User: Which surface of this Rrf2 family transcriptional regulator from Actinomycetota does the 94-residue minibinder cover?

Target: MRISAKAEYAVRAAAELATGGETPMPAEALARAAGVPHRFLEGILTDLRREGLVLSRRGAGGGHLLARPAERVTIADVIRAVEGPLVFVRDERPGEIAYQGAAAILPQVWVALRANVRAVLEQVTLADLAAGHVPGVVADLTSDEDAWRNP

Starting binder: GYKEILEPLKQEYIKEHEQAIKDFAGELSGEQIKQAKEFLQDVIGEQNKFINGVKNFDDLLEAINDFAEFEKMFIDSLKDDRDEYREELRRRGQ

The two are predicted to dock like this:
């Protein structure tokens, strides 16, 4: 599984929007706050608007804001908006791949992988990011020093 | 090492981005061409972050994939600028 630079930029931008509440944030201010170059952000905002996560206001005092409350938008929602489904194996959904022989159990392994990815990414909201709050599922998984070791 | 793999790849993408600007130039305003050149500098800046940070094979794979994503975002921005410029010209021609 890989989280692209575009997906990471999208999460950073959405988190900054969550800090603004219902106040629209101009694209330039959002780019500075998120640390994302402005032209990358424009493409990201287009995807987020298309998927119903961001609204845009025209005119003076305009800008961008979340279309839904920050506590109802997850990191998974943002990533799906710019990347599509969270887990694919060889361009297929985990449960749809058929294997022969010793590999016959792999579809169930891939479904378990998807379940674990969802258990983390669907439990972290943009409100959590804006508040600096680490949800319990994340805290539990990162409580062991071994979790922080690089392979 | 890994930087010696990524540096030529970066240069090939720069050539492709520059060629894309040339290919779209007749369909863009002068200001849009200037903005596209500025965007190319932002792309190069992000590519350099990957090159400077690469330590292992997984970092290499991440960089290869993200360089391709940056190109897609760049090309999409040129297409959007072209469509905007076409709309502007149509309004002026009325």
């Amino acid at each position: 599984m890989r989280i692209s630079a575009k997906a990471e930029y999208a999460v950073r931008a959405a988190a900054e929007l969550a800090t603004g509440g219902e106040t629209p944030m101009p694209a330039e201010a959002l780019a500075r706050a998120a640390g994302v170059p402005h032209r990358f952000l424009e493409g990201i905002l287009t995807d987020l608007r298309r998927e119903g996560l961001v609204l845009s206001r025209r005119g003076a005092g305009g800008g961008h804001l979340l279309a839904r409350p920050a506590e109802r938008v997850t990191i998974a929602d943002v990533i799906r908006a710019v990347e599509g489904p969270l887990v694919f194996v060889r361009d297929e959904r985990p449960g749809e791949i058929a294997y022969q022989g010793a590999a016959a159990i792999l579809p169930q392994v891939w479904v378990a992988l998807r379940a674990n990815v969802r258990a983390v990414l669907e439990q972290v909201t943009l409100a959590d990011l804006a508040a600096g709050h680490v949800p319990g599922v994340v805290a539990d998984l990162t409580s062991d020093e071994d979790a922080w070791r690089n392979p | 090492g890994y930087k010696e793999i990524l540096e030529p790849l970066k240069q090939e993408y720069i050539k492709e981005h520059e060629q894309a600007i040339k290919d779209f130039a007749g369909e863009l305003s002068g200001e849009q061409i200037k903005q596209a050149k500025e965007f190319l500098q932002d792309v190069i800046g992000e590519q350099n972050k990957f090159i400077n940070g690469v330590k292992n094979f997984d970092d290499l794979l991440e960089a290869i994939n993200d360089f391709a994503e940056f190109e897609k975002m760049f090309i999409d921005s040129l297409k959007d600028d072209r469509d905007e410029y076409r709309e502007e010209l149509r309004r002026r021609g009325q």

Reply: It covers two neighbouring patches. One includes target R2, S4 and the helical residues A5, K6 and Y9. The other runs from target P37 into a helix bearing R39 and F40. The binder meets them with helices 2 and 3. All structures and outcomes here are computed predictions, so real binding may differ.

User: Call the best design so far the template. How does a variant with N65D compare?

Reply: Binder N65, on helix 3, rests against target R2. Predicted affinity is about unchanged, so the template stays. The aspartate forms a salt bridge with R2, which may gain little over contact with water.

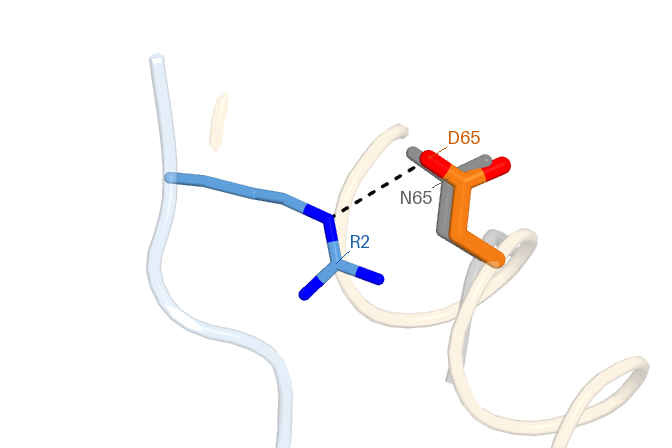
N65D beside target R2, with the old side chain gray, the new one orange and the target blue. Here and below, any dashes link polar atoms that lie close in one sampled model; only those that persist from model to model count as bonds in the text.

User: What about F39Q with M73F?

Reply: Binder F39, on helix 2, lies against target R39 and F40, while M73, on helix 3, touches target K6 and F40. The variant ranks worse and is dropped. It has no reliable pose. Disturbed packing around F40 is plausible, but neither substitution can be singled out.

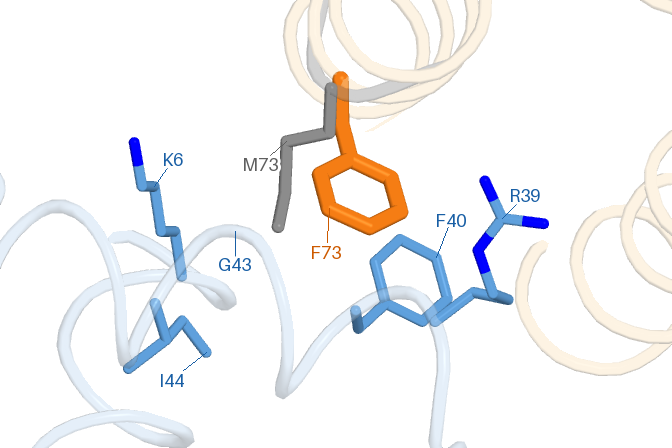
M73F laid onto the template's pose, with target K6, R39, F40, G43 and I44.

User: And M73R alone?

Reply: This replaces the same methionine against target K6 and F40. Predicted affinity falls, and M73 stays. The binder's placement is uncertain, though a positive charge probably sits poorly between a lysine and a nonpolar ring.

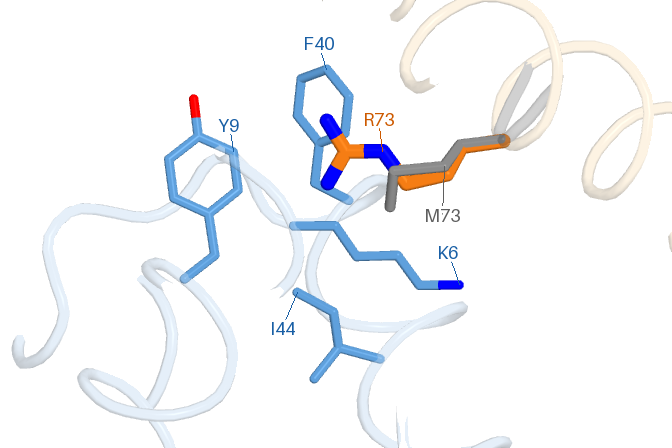
M73R laid onto the template's pose, with target K6, Y9, F40 and I44.

User: What does D42Y do?

Reply: Binder D42, on helix 2, contacts target P37. The substitution is predicted to diminish binding and is left out. No dependable pose emerges; the ring may be too bulky beside the proline.

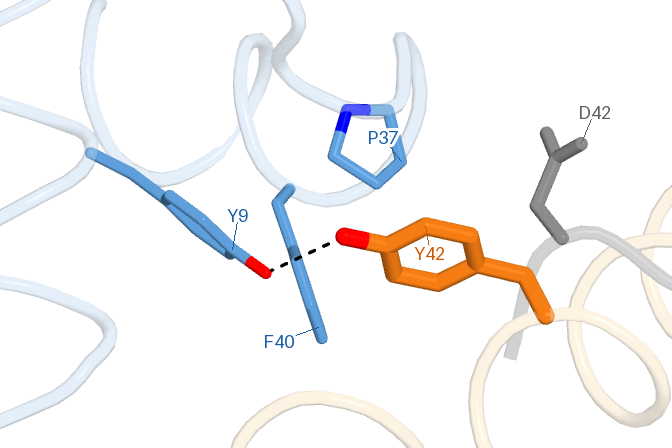
D42Y near target Y9, P37 and F40.

User: How about D42E with D80R?

Reply: Binder D42 touches target P37, while D80, on helix 3, has no steady partner. Predicted affinity rises, and this variant becomes the template. Binder E42 packs against target P37 and R39 and hydrogen bonds to the backbone of H38 and R39. Binder R80 only grazes target G43 and T46. Glutamate's extra carbon plausibly brings its carboxylate to the backbone amides at the start of the target helix, but the gain belongs to the pair.

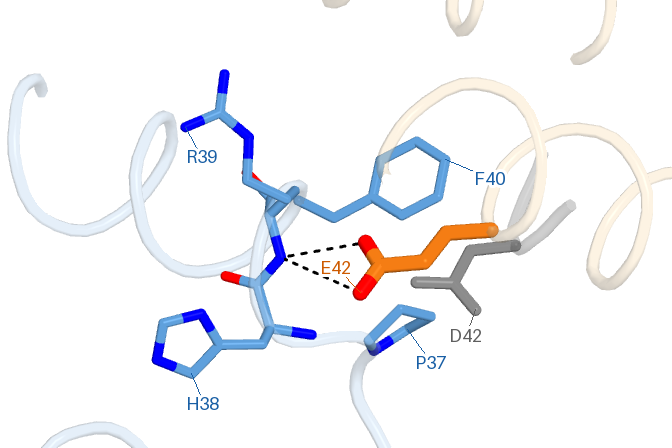
D42E with target P37, H38, R39 and F40.

User: What happens with E16M?

Reply: Binder E16, on helix 1, has no stable contact with the target. The variant ranks worse, so E16 remains. Methionine makes no steady contact either, yet two hydrogen bonds disappear: binder E42 to the target H38 backbone, and binder S77 to target R39. The contacts don't explain this distant effect.

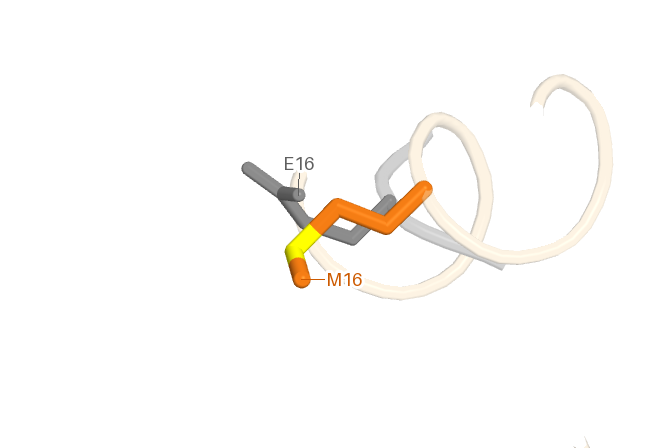
E16M, with no target residue close enough to draw.

User: And E42H?

Reply: Binder E42 touches target P37 and R39 and bonds to the backbone of H38 and R39. Predicted affinity decreases sharply, and glutamate is retained. The variant cannot be placed with confidence. Histidine likely lacks the reach and charge that suit those amides.

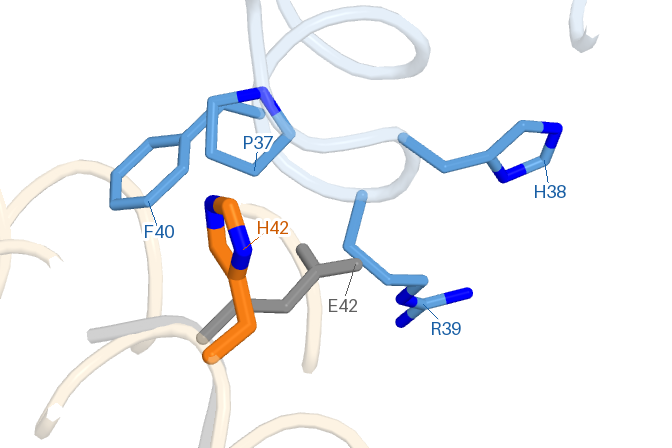
E42H laid onto the template's pose, with target P37, H38, R39 and F40.

User: How does F50R fare?

Reply: Binder F50, on helix 2, just brushes target A5. The substitution is predicted to boost binding and joins the template. R50 hydrogen bonds to target Y9, suggesting that a long polar side chain serves better here than an underused ring. Helix 3 contacts also shift: binder E69 gains a salt bridge with target R2, packing against S4 and a bond to the A5 backbone, while binder D66 and F70 let go of A5.

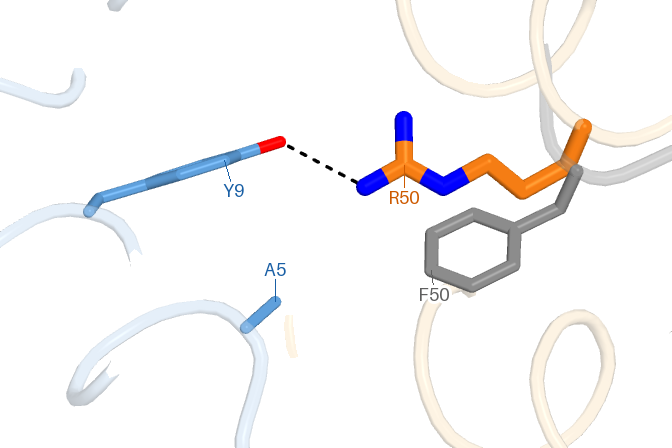
F50R near target A5 and Y9.

User: What about D81K?

Reply: Binder D81, on helix 3, pairs with target R39 in the starting design but has no steady partner in the current template. Predicted affinity increases, and K81 is carried forward. It forms a salt bridge with the target's own E42, which may outweigh repulsion from nearby target R39. Binder R80 also settles against target T46, while binder E69 loses its bridge to target R2.

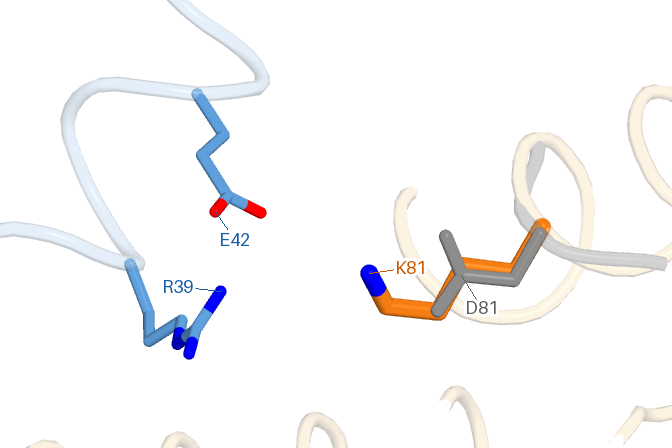
D81K with target R39 and E42.

User: What does E42Y do in the binder?

Reply: Binder E42 now lies against target P37, R39 and F40 and keeps its backbone hydrogen bonds. The variant ranks far worse and is set aside. Its pose is unresolved, but tyrosine probably cannot fit this spot or reproduce the carboxylate's bonds.

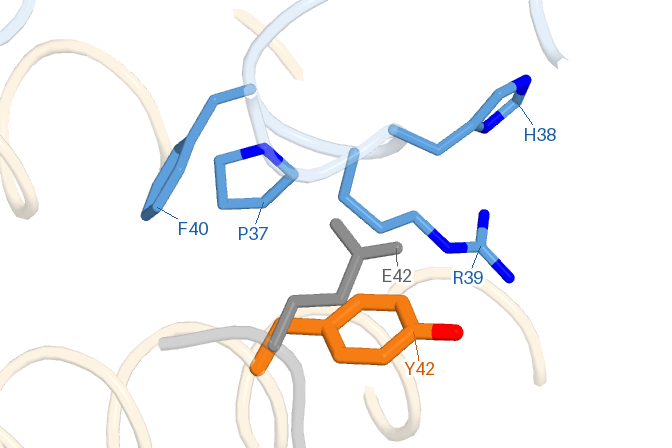
E42Y with target P37, H38, R39 and F40.

User: And E62N?

Reply: Binder E62, on helix 3, makes a salt bridge with target R2. The variant ranks about level, leaving the template as it is. N62 hydrogen bonds with R2, including through backbone, so one polar interaction seems to replace another.

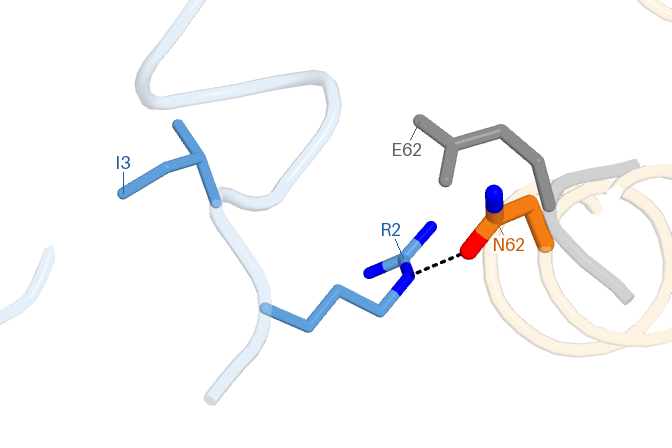
E62N beside target R2 and I3.

User: How about E38R with F39H?

Reply: On helix 2, binder E38 forms a salt bridge with target R39, and binder F39 contacts target R39 and F40. Predicted affinity falls steeply, so neither is kept. H39 still touches both residues, but R38 puts a positive charge near target R39. Binder E69 also loses contact with target K6, and binder K81 its bridge to target E42. Repulsion and a more polar ring could both contribute.

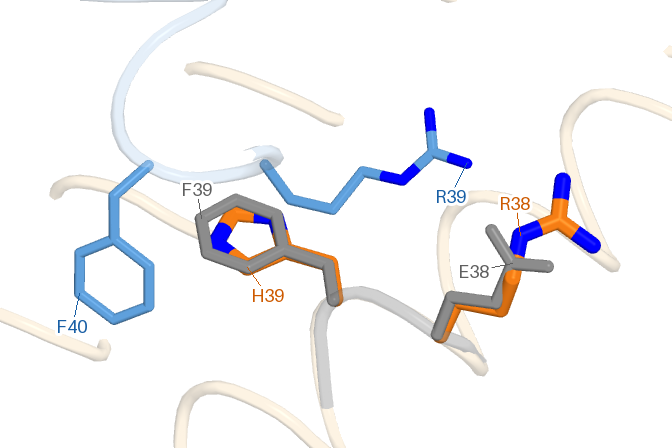
F39H and E38R with target R39 and F40.

User: What happens with V43F?

Reply: Binder V43, on helix 2, sits against target F40. The substitution is predicted to diminish binding greatly, and valine stays. There is no trustworthy pose, though phenylalanine may overfill a space suited to a small side chain.

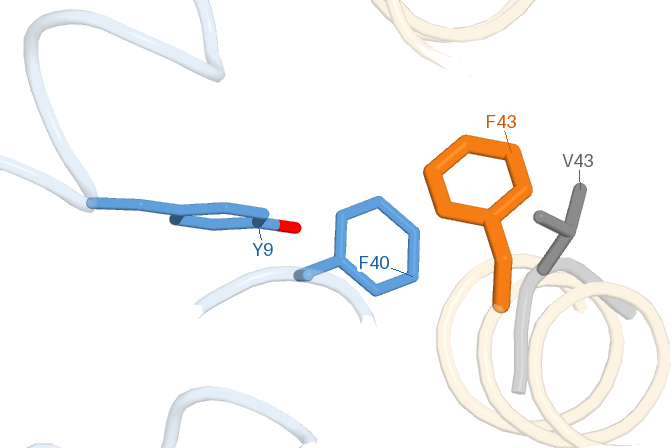
V43F laid onto the template's pose, with target Y9 and F40.

User: And E46L with D66E?

Reply: Binder E46, on helix 2, hydrogen bonds to target Y9 and touches P37 and F40. Binder D66, on helix 3, forms a salt bridge with target R2. This variant ranks far worse and is dropped. L46 keeps the packing without the hydrogen bond, and E66 hardly reaches R2. Binder R50 and F70 lose their contacts with target Y9, as does binder E69 with target K6. Disruption around Y9 is a likely cause, although the lost salt bridge may matter too.

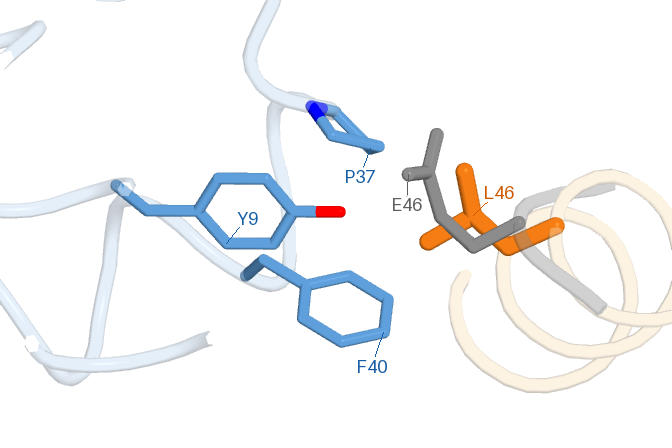
E46L with target Y9, P37 and F40.

User: What about E46Y alone?

Reply: It replaces the same glutamate against target Y9, P37 and F40. Predicted affinity decreases by a wide margin, so E46 remains. The new contacts are uncertain, but a rigid ring probably cannot combine glutamate's fit with its hydrogen bond.

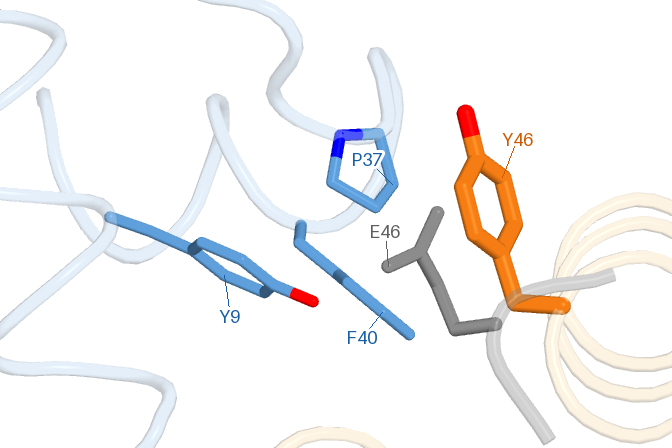
E46Y near target Y9, P37 and F40.

User: How does E46N with R80E fare?

Reply: Binder E46 contacts target Y9, P37 and F40, and binder R80 leans on target T46. Predicted affinity falls a long way, and the template stands. No reliable pose is available. Asparagine may be too short to reach Y9, but its effect cannot be separated from the charge reversal at position 80.

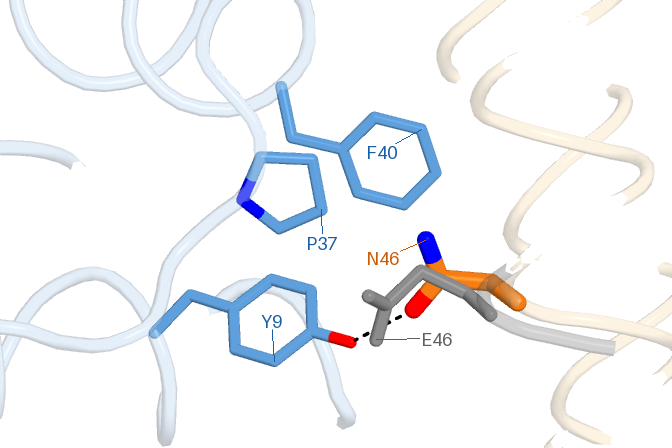
E46N beside target Y9, P37 and F40.

User: What does S77F do?

Reply: Binder S77, on helix 3, has no persistent target contact in this template. Predicted affinity holds roughly steady, and serine stays. The ring only skims target R39 and E42, presumably burying too little surface to matter.

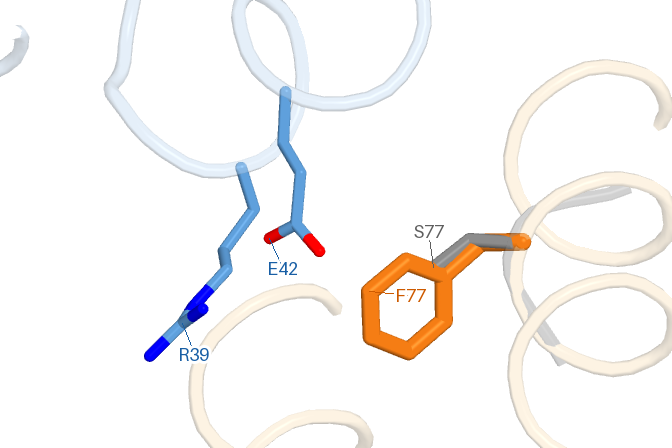
S77F near target R39 and E42.

User: And R50E?

Reply: Binder R50 hydrogen bonds to target Y9. The variant ranks worse, so arginine is kept. E50 makes no steady target contact, perhaps because it is shorter and is repelled by binder E46 one turn away.

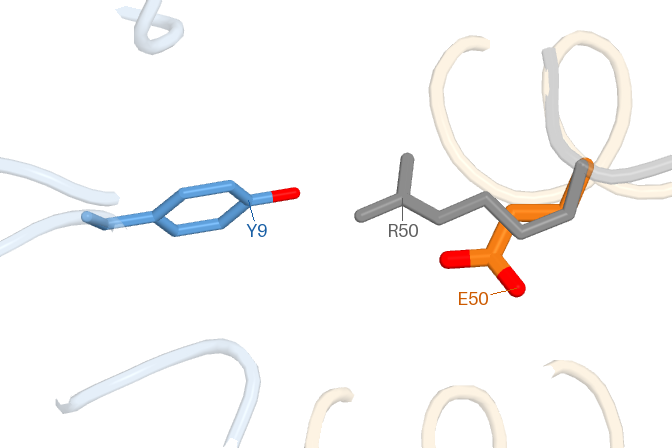
R50E with target Y9.

User: Which design ranks best overall?

Reply: The template carrying D42E, F50R, D80R and D81K ranks far better than the start, and its predicted interface is confident.

Its sequence is: GYKEILEPLKQEYIKEHEQAIKDFAGELSGEQIKQAKEFLQEVIGEQNKRINGVKNFDDLLEAINDFAEFEKMFIDSLKRKRDEYREELRRRGQ

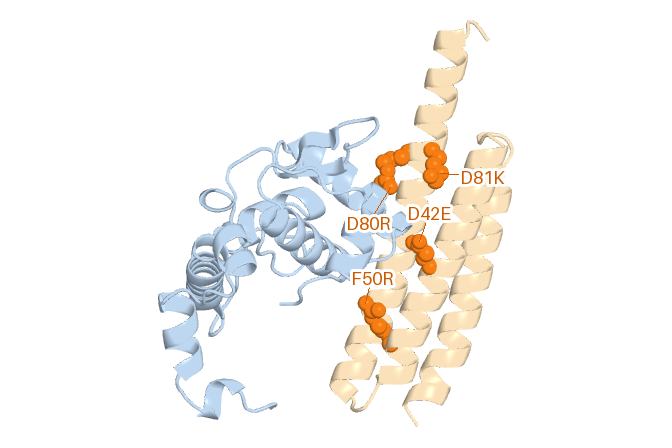
The whole final complex, with the target pale blue, the binder pale orange and side chains that differ from the start as orange spheres.

User: What does this target want from a binder?

Reply: The predictions favor a snug nonpolar cluster of binder F39, V43, F70 and M73 around target F40, bordered by well-placed polar groups. Glutamate at binder position 42 reaches the backbone of target H38 and R39, while glutamate at 46 and arginine at 50 hydrogen bond to target Y9.

Farther out, they favor complementary charges, with binder E38 facing target R39 and binder K81 facing target E42. Binder E62 and D66 pair with target R2, although asparagine serves about as well at 62, and another acid at 65 adds no clear predicted benefit.

They disfavor rings at binder position 42, a large aromatic at 43 or 46, arginine at 73 and glutamate at 50. Above all, they favor keeping the packing around target F40 and the hydrogen bonds beside it intact.